The target is a type II toxin-antitoxin system PemK/MazF family toxin from Actinomycetota.

Target sequence: MKRGEIWSYVPQGSPRKRTVLIVSANGVNDSTRRWFYAVEIVDSDPQDILSVRMSTQSWISGTSLTRVLRDWLTEPVGSVSEDIMDAVAAALRAALSL

Starting binder sequence: SALARRIERQLAGFSPSQALNALQVAVAQPEYVSEALIVFDILERRLRRSRFFGTLLSLKREKRGGNEAPRRASVLRQLRRLTRRVKAAEQ

Structure prediction before any mutation:
Amino acid sequence: MKRGEIWSYVPQGSPRKRTVLIVSANGVNDSTRRWFYAVEIVDSDPQDILSVRMSTQSWISGTSLTRVLRDWLTEPVGSVSEDIMDAVAAALRAALSL
Amino acid sequence: SALARRIERQLAGFSPSQALNALQVAVAQPEYVSEALIVFDILERRLRRSRFFGTLLSLKREKRGGNEAPRRASVLRQLRRLTRRVKAAEQ
Repeated sequence: MKRGEIWSYVPQGSPRKRTVLIVSANGVNDSTRRWFYAVEIVDSDPQDILSVRMSTQSWISGTSLTRVLRDWLTEPVGSVSEDIMDAVAAALRAALSL
Repeated sequence: SALARRIERQLAGFSPSQALNALQVAVAQPEYVSEALIVFDILERRLRRSRFFGTLLSLKREKRGGNEAPRRASVLRQLRRLTRRVKAAEQ
């Protein structure tokens, strides 16, 4: 898993597959840590100034930062452009006051 | 408008630096030009009453085209200028 990659995320015991964007630094992602950080990709417009549109049908929620367990990431889906990652970074800076 | 009221609520309590980051999110997305302009107007209004009023007024008086593409380019220029001014004021 690398920063900017999109993965399918299926928590143990959950019937629902989620799609997440990895936002933690590659130093964390490449470590032995079991947890790292992602934001959720959703298929309904959040109508939030801190959201980032990926496509006509998908958005990245800049307020959905969560820890993800490495073992529950099931398969890669794709990646986002550097321009989208810059917008996501700005959304996280605003949301977290960084 | 309803959009402007929603964005005002979403930016309530934001510092100038947080509002600039929100503007950067909107400006990065061509579909969000209206939102970018609303965020810019909100930030300009809030900073107008600061000791940087003269600087913000000069940015507002810049002539802008009537279509969305030229206005987006102008907003990007003003974002860079505002970023420098906010960093100077807060650091």

All structures and binding effects here are computed, not measured, and may be mistaken.

What does N21R do in the binder's second helix?

It ranks worse than the starting design, the first template. N21 lies against the target's A90 and A94 and hydrogen-bonds to its R93. Arginine still reaches all three, but trades that bond for a meeting of positive charges, which probably repel. The binder's Q24 also loses its bond to R93.

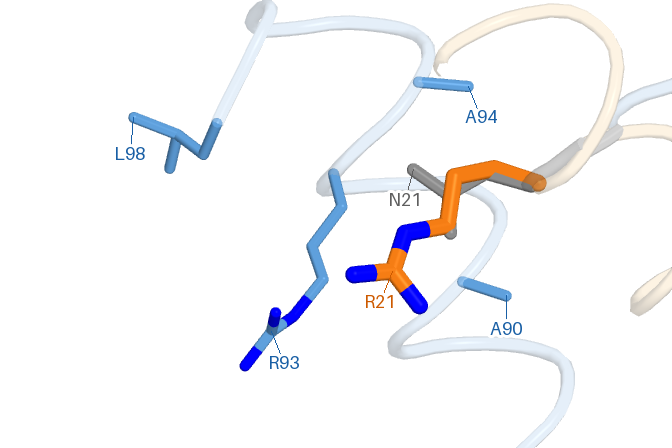
N21R near the target's A90, R93 and A94, with the old side chain gray, the new one orange and target residues blue. These views use one predicted model apiece and draw its polar contacts as dashes; only those that persist from model to model count as bonds in the text.

How does N21F compare?

This change is predicted to be neutral, so the template stays. Phenylalanine covers the target's A90, R93 and A94, while the binder's hydrogen bonds to R93 from positions 21 and 24 disappear. Nonpolar contact without an added charge may offset them.

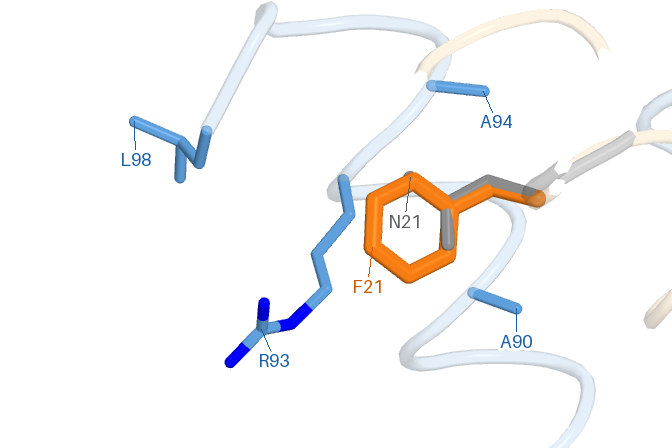
N21F with the target's A90, R93 and A94.

What happens with Q10E+E31V?

The mutant ranks far better and becomes the template. In the first helix, Q10 hydrogen-bonds to the target backbone at Q47 and I49. Glutamate keeps only the I49 bond and sits near the target's acidic D48, hardly an obvious gain. Loop position 31 only grazes the target's R53, before and after. Elsewhere, the binder's R80 gains a salt bridge to the target's D86, and its K87 meets the target's L98. These distant contacts may help, but neither change can be credited alone.

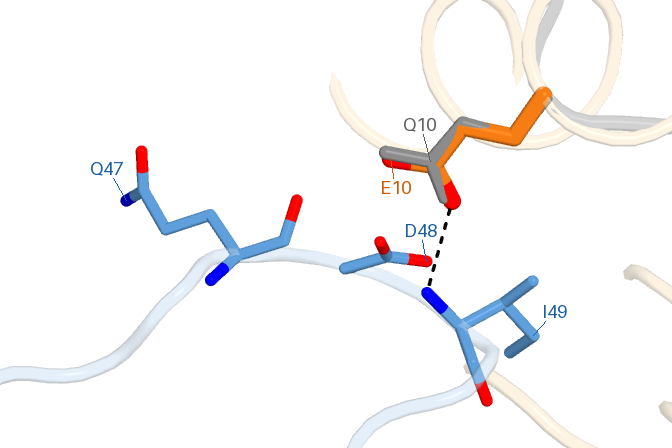
Q10E with the target's Q47, D48 and I49.

What is the effect of R6M?

It is predicted to be strongly deleterious. R6, in the first helix, rests against the target's Q47, which methionine scarcely reaches. A long polar side chain may suit this loop better, though the lost contact seems small for such a drop.

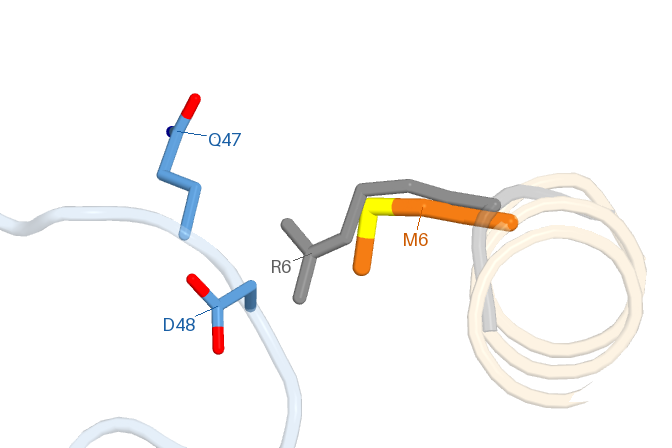
R6M with the target's Q47 and D48.

How does V25L+Q29E fare?

It ranks far worse, and the binder cannot be placed reliably. In the template, V25 fits against the target's helical A90 and A91, while loop residue Q29 hydrogen-bonds to the target backbone at S51 and R53. Leucine may be too bulky, and glutamate cannot donate hydrogen bonds as glutamine does. Either could be responsible.

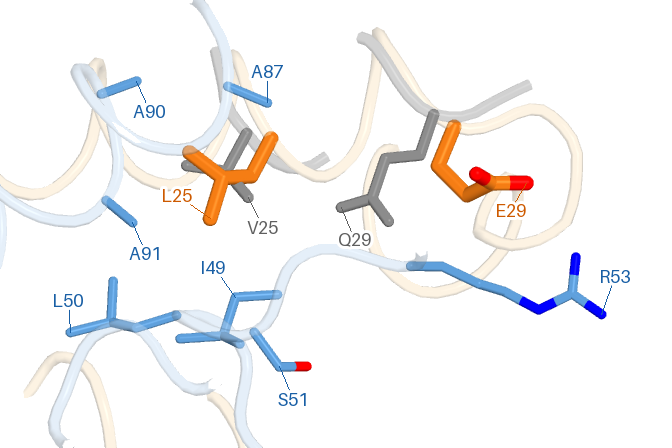
V25L+Q29E with the target's S51, R53, A90 and A91.

And E10A+Q24R?

This pair is predicted to be strongly deleterious, with no dependable bound structure. Alanine lacks the group through which E10 bonds to the target's I49 backbone. Q24, in the second helix, bonds to the target's R93, so arginine there could bring repulsion. Both explanations are inferred from the template.

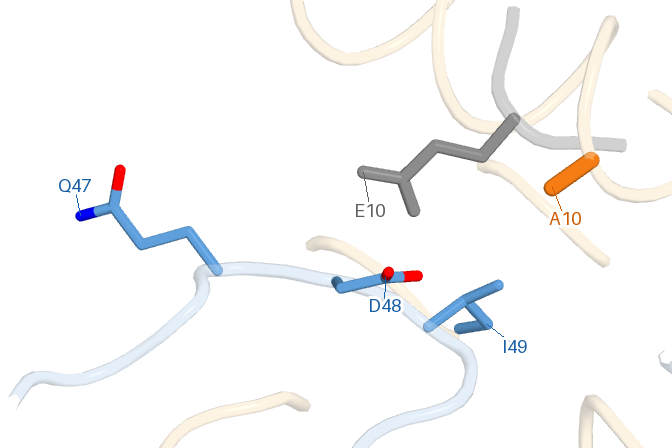
E10A with the target's Q47, D48 and I49.

What comes of Q29T+V31I in the binder's loop?

The mutant ranks worse. Both new residues lean on the target's R53, but Q29's backbone bonds to S51 and R53 are gone, along with its contact with V52. Threonine is probably too short to bond to this strand, although the two changes are not separated.

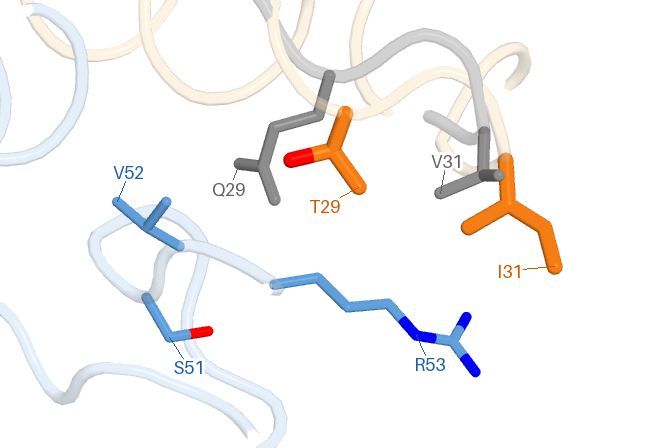
Q29T+V31I with the target's S51, V52 and R53.

How does V39L affect the design?

It ranks far worse. V39, in the third helix, touches the target's I49, whereas leucine finds no lasting partner. The binder's I7 picks up I49, but its F14 loses the target's L50. The larger side chain seems to disturb the fit around this hydrophobic pair.

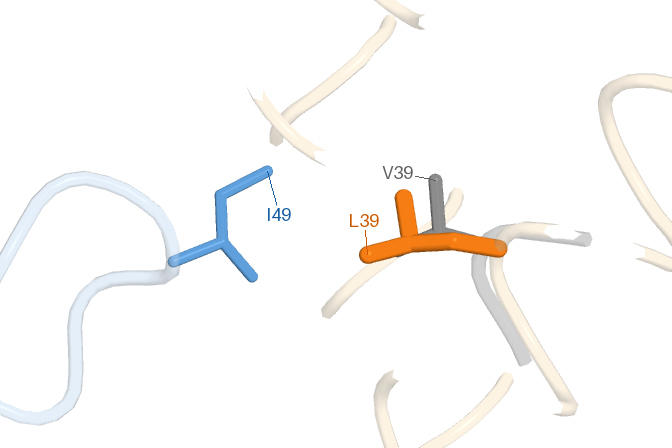
V39L with the target's I49.

What about R6Q+Q18I?

The combination is predicted to be strongly deleterious. Q6 gains a hydrogen bond to the target's Q47 backbone. In the second helix, isoleucine gives up Q18's bond to the target's A94 backbone but touches A94, S97 and L98. These contacts do not explain so large a drop. Since R6M also fares badly, losing the arginine is one suspect.

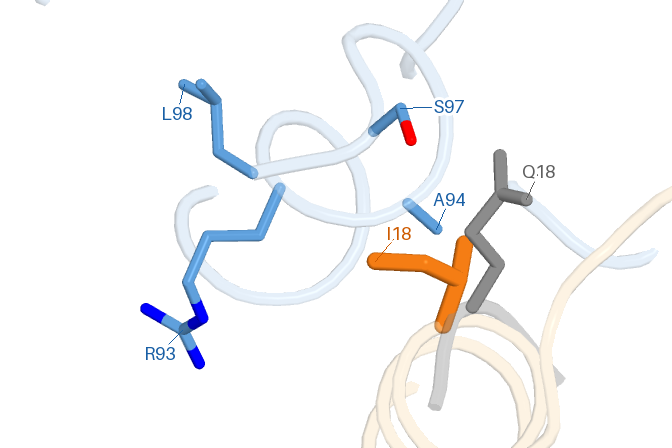
Q18I with the target's A94, S97 and L98.

Where does N21S+F53A land?

It ranks worse than the template. Serine keeps contact with the target's A94 but no longer bonds to or touches R93, a plausible cost. Binder position 53, in the fourth helix, has no consistent target contact either way, though removing its ring could affect the fold.

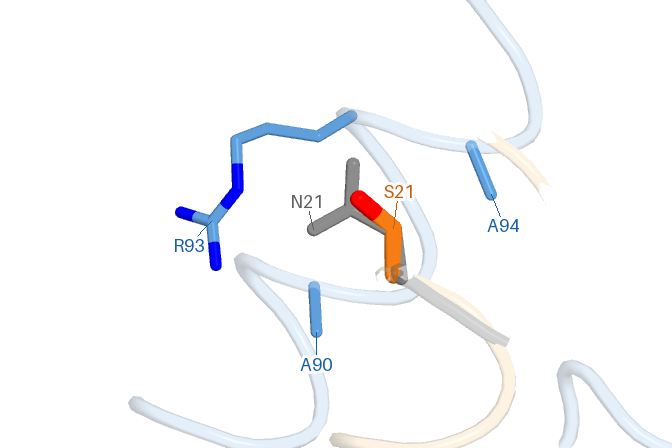
N21S with the target's A90, R93 and A94.

What does N21E bring?

It is predicted to be beneficial and is carried forward. Glutamate turns asparagine's hydrogen bond with the target's R93 into a salt bridge and lies along A90 and A94. The binder's Q24 loses its R93 bond, apparently an affordable loss. With arginine worse here and phenylalanine neutral, complementary charge is the likely advantage.

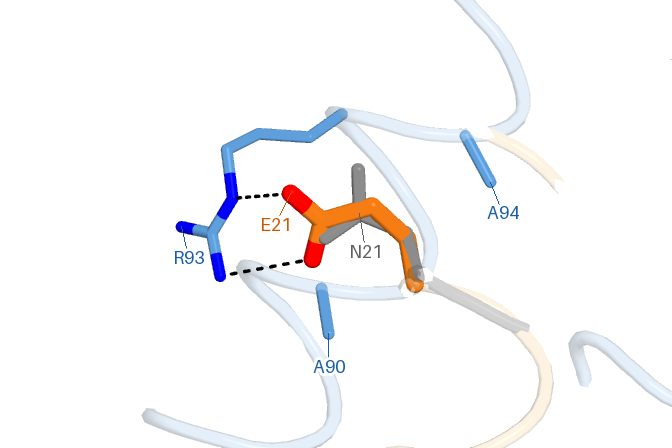
N21E with the target's A90, R93 and A94.

What follows from Y32R?

The ranking is about the same, and the template is kept. Loop residue Y32 touches the target's R53 and hydrogen-bonds to its W59. Arginine bonds instead to the target backbone at D48 and S51, seemingly an even exchange.

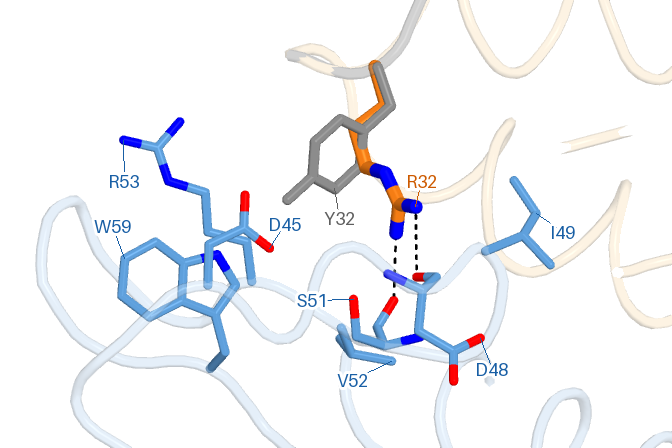
Y32R with the target's D48, S51, R53 and W59.

How does R80Q+K87V perform in the fifth helix?

It ranks far worse. The binder loses R80's salt bridge to the target's D86, and K87's contact and backbone bond with the target's terminal L98. Neither replacement engages the target steadily. Moving lysine's charge away from the target's R93 apparently does not compensate, but the share of each change is unknown.

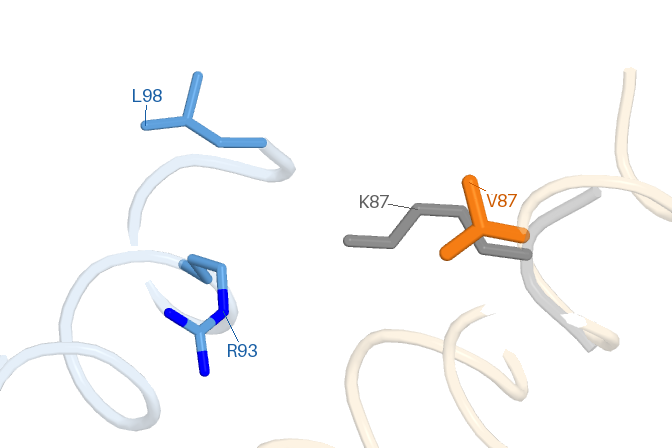
K87V with the target's R93 and L98.

What is the result of E10Q+Q18S?

This mutant ranks better and is the new template. Glutamine restores the bond to the target's Q47 backbone, keeps the one to I49 and removes a negative charge beside D48. Serine gives up Q18's bond to the target's A94 and only brushes that helix, while the binder's F14 now reaches A94. Either change may contribute. The return of Q10 hints that E31V drove the earlier gain, without proving it.

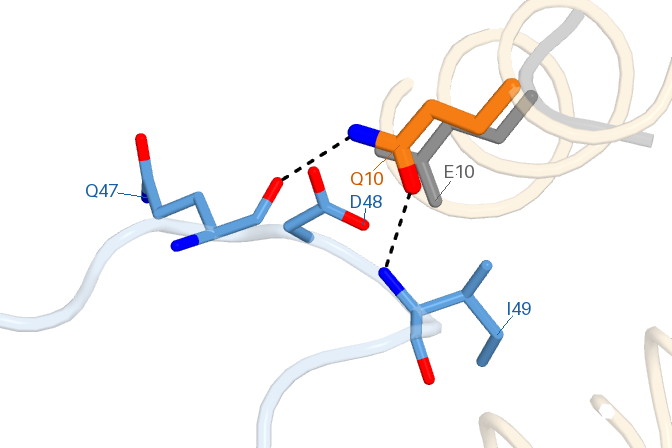
E10Q with the target's Q47, D48 and I49.

What does A28E+K87Y do?

It is predicted to be deleterious. A28, in the second helix, just skims the target's A87. Glutamate makes more contact but approaches the target's acidic D83 and D86, probably a repulsive encounter. Tyrosine still touches the target's L98 but lacks K87's backbone bond, another possible cost.

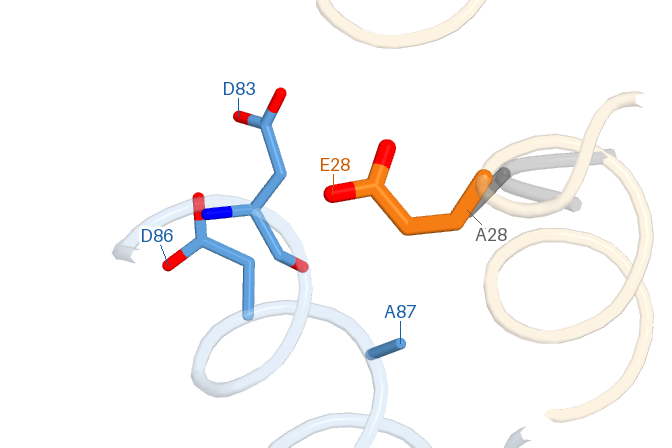
A28E with the target's D83, D86 and A87.

How does A22M+Y32Q turn out?

The pair ranks far worse. Where the second helix's small A22 hardly meets the target, methionine presses against its I49, L50 and A94. The binder's F14 loses both L50 and A94, which suggests crowding. Q32 also drops tyrosine's faint contacts with the target's R53 and W59, so methionine may not be the only cause.

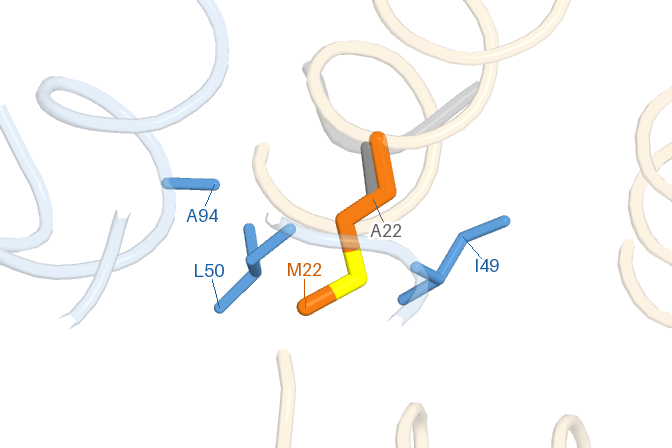
A22M with the target's I49, L50 and A94.

What happens with Q10R?

It is predicted to be strongly deleterious. Arginine touches the target's D48 but forms no salt bridge, and Q10's backbone bonds to Q47 and I49 vanish. The binder's R6 loses contact with the target's Q47 too. Backbone bonding appears to matter more here than opposite charge.

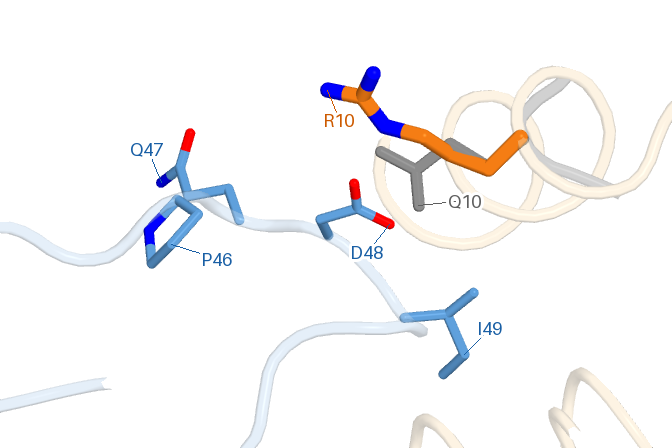
Q10R with the target's Q47, D48 and I49.

Which design is best overall?

It is the template carrying N21E+E31V+Q18S relative to the start, with position 10 back to glutamine. It ranks far better than the starting design, and its interface is predicted with confidence.

Final binder sequence: SALARRIERQLAGFSPSSALEALQVAVAQPVYVSEALIVFDILERRLRRSRFFGTLLSLKREKRGGNEAPRRASVLRQLRRLTRRVKAAEQ

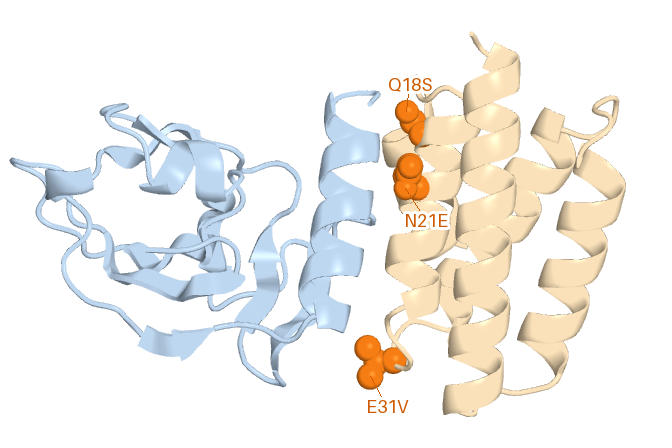
The final complex, with the target pale blue, the binder pale orange and side chains that differ from the start as orange spheres.

What does this target want from a binder?

The predictions favor glutamines at binder positions 10 and 29, bonding to the target backbone at Q47 and I49 and at S51 and R53, with R6 beside the target's Q47. They favor opposite charges along the target's final helix, with binder E21 facing R93 and binder R80 facing D86, while binder K87 holds the terminal L98.

Between these polar anchors, the binder's I7, L11 and V39 cover the target's I49, its F14 meets L50 and A94, and its V25 fits against A90 and A91. The binder's V31 and S18 belong to the best design, though neither is tested alone.

The predictions disfavor arginine at binder positions 10 and 21 and extra bulk at 39. Paired changes also suggest avoiding larger side chains at 22 and 25, a positive charge at 24 and a negative one at 28.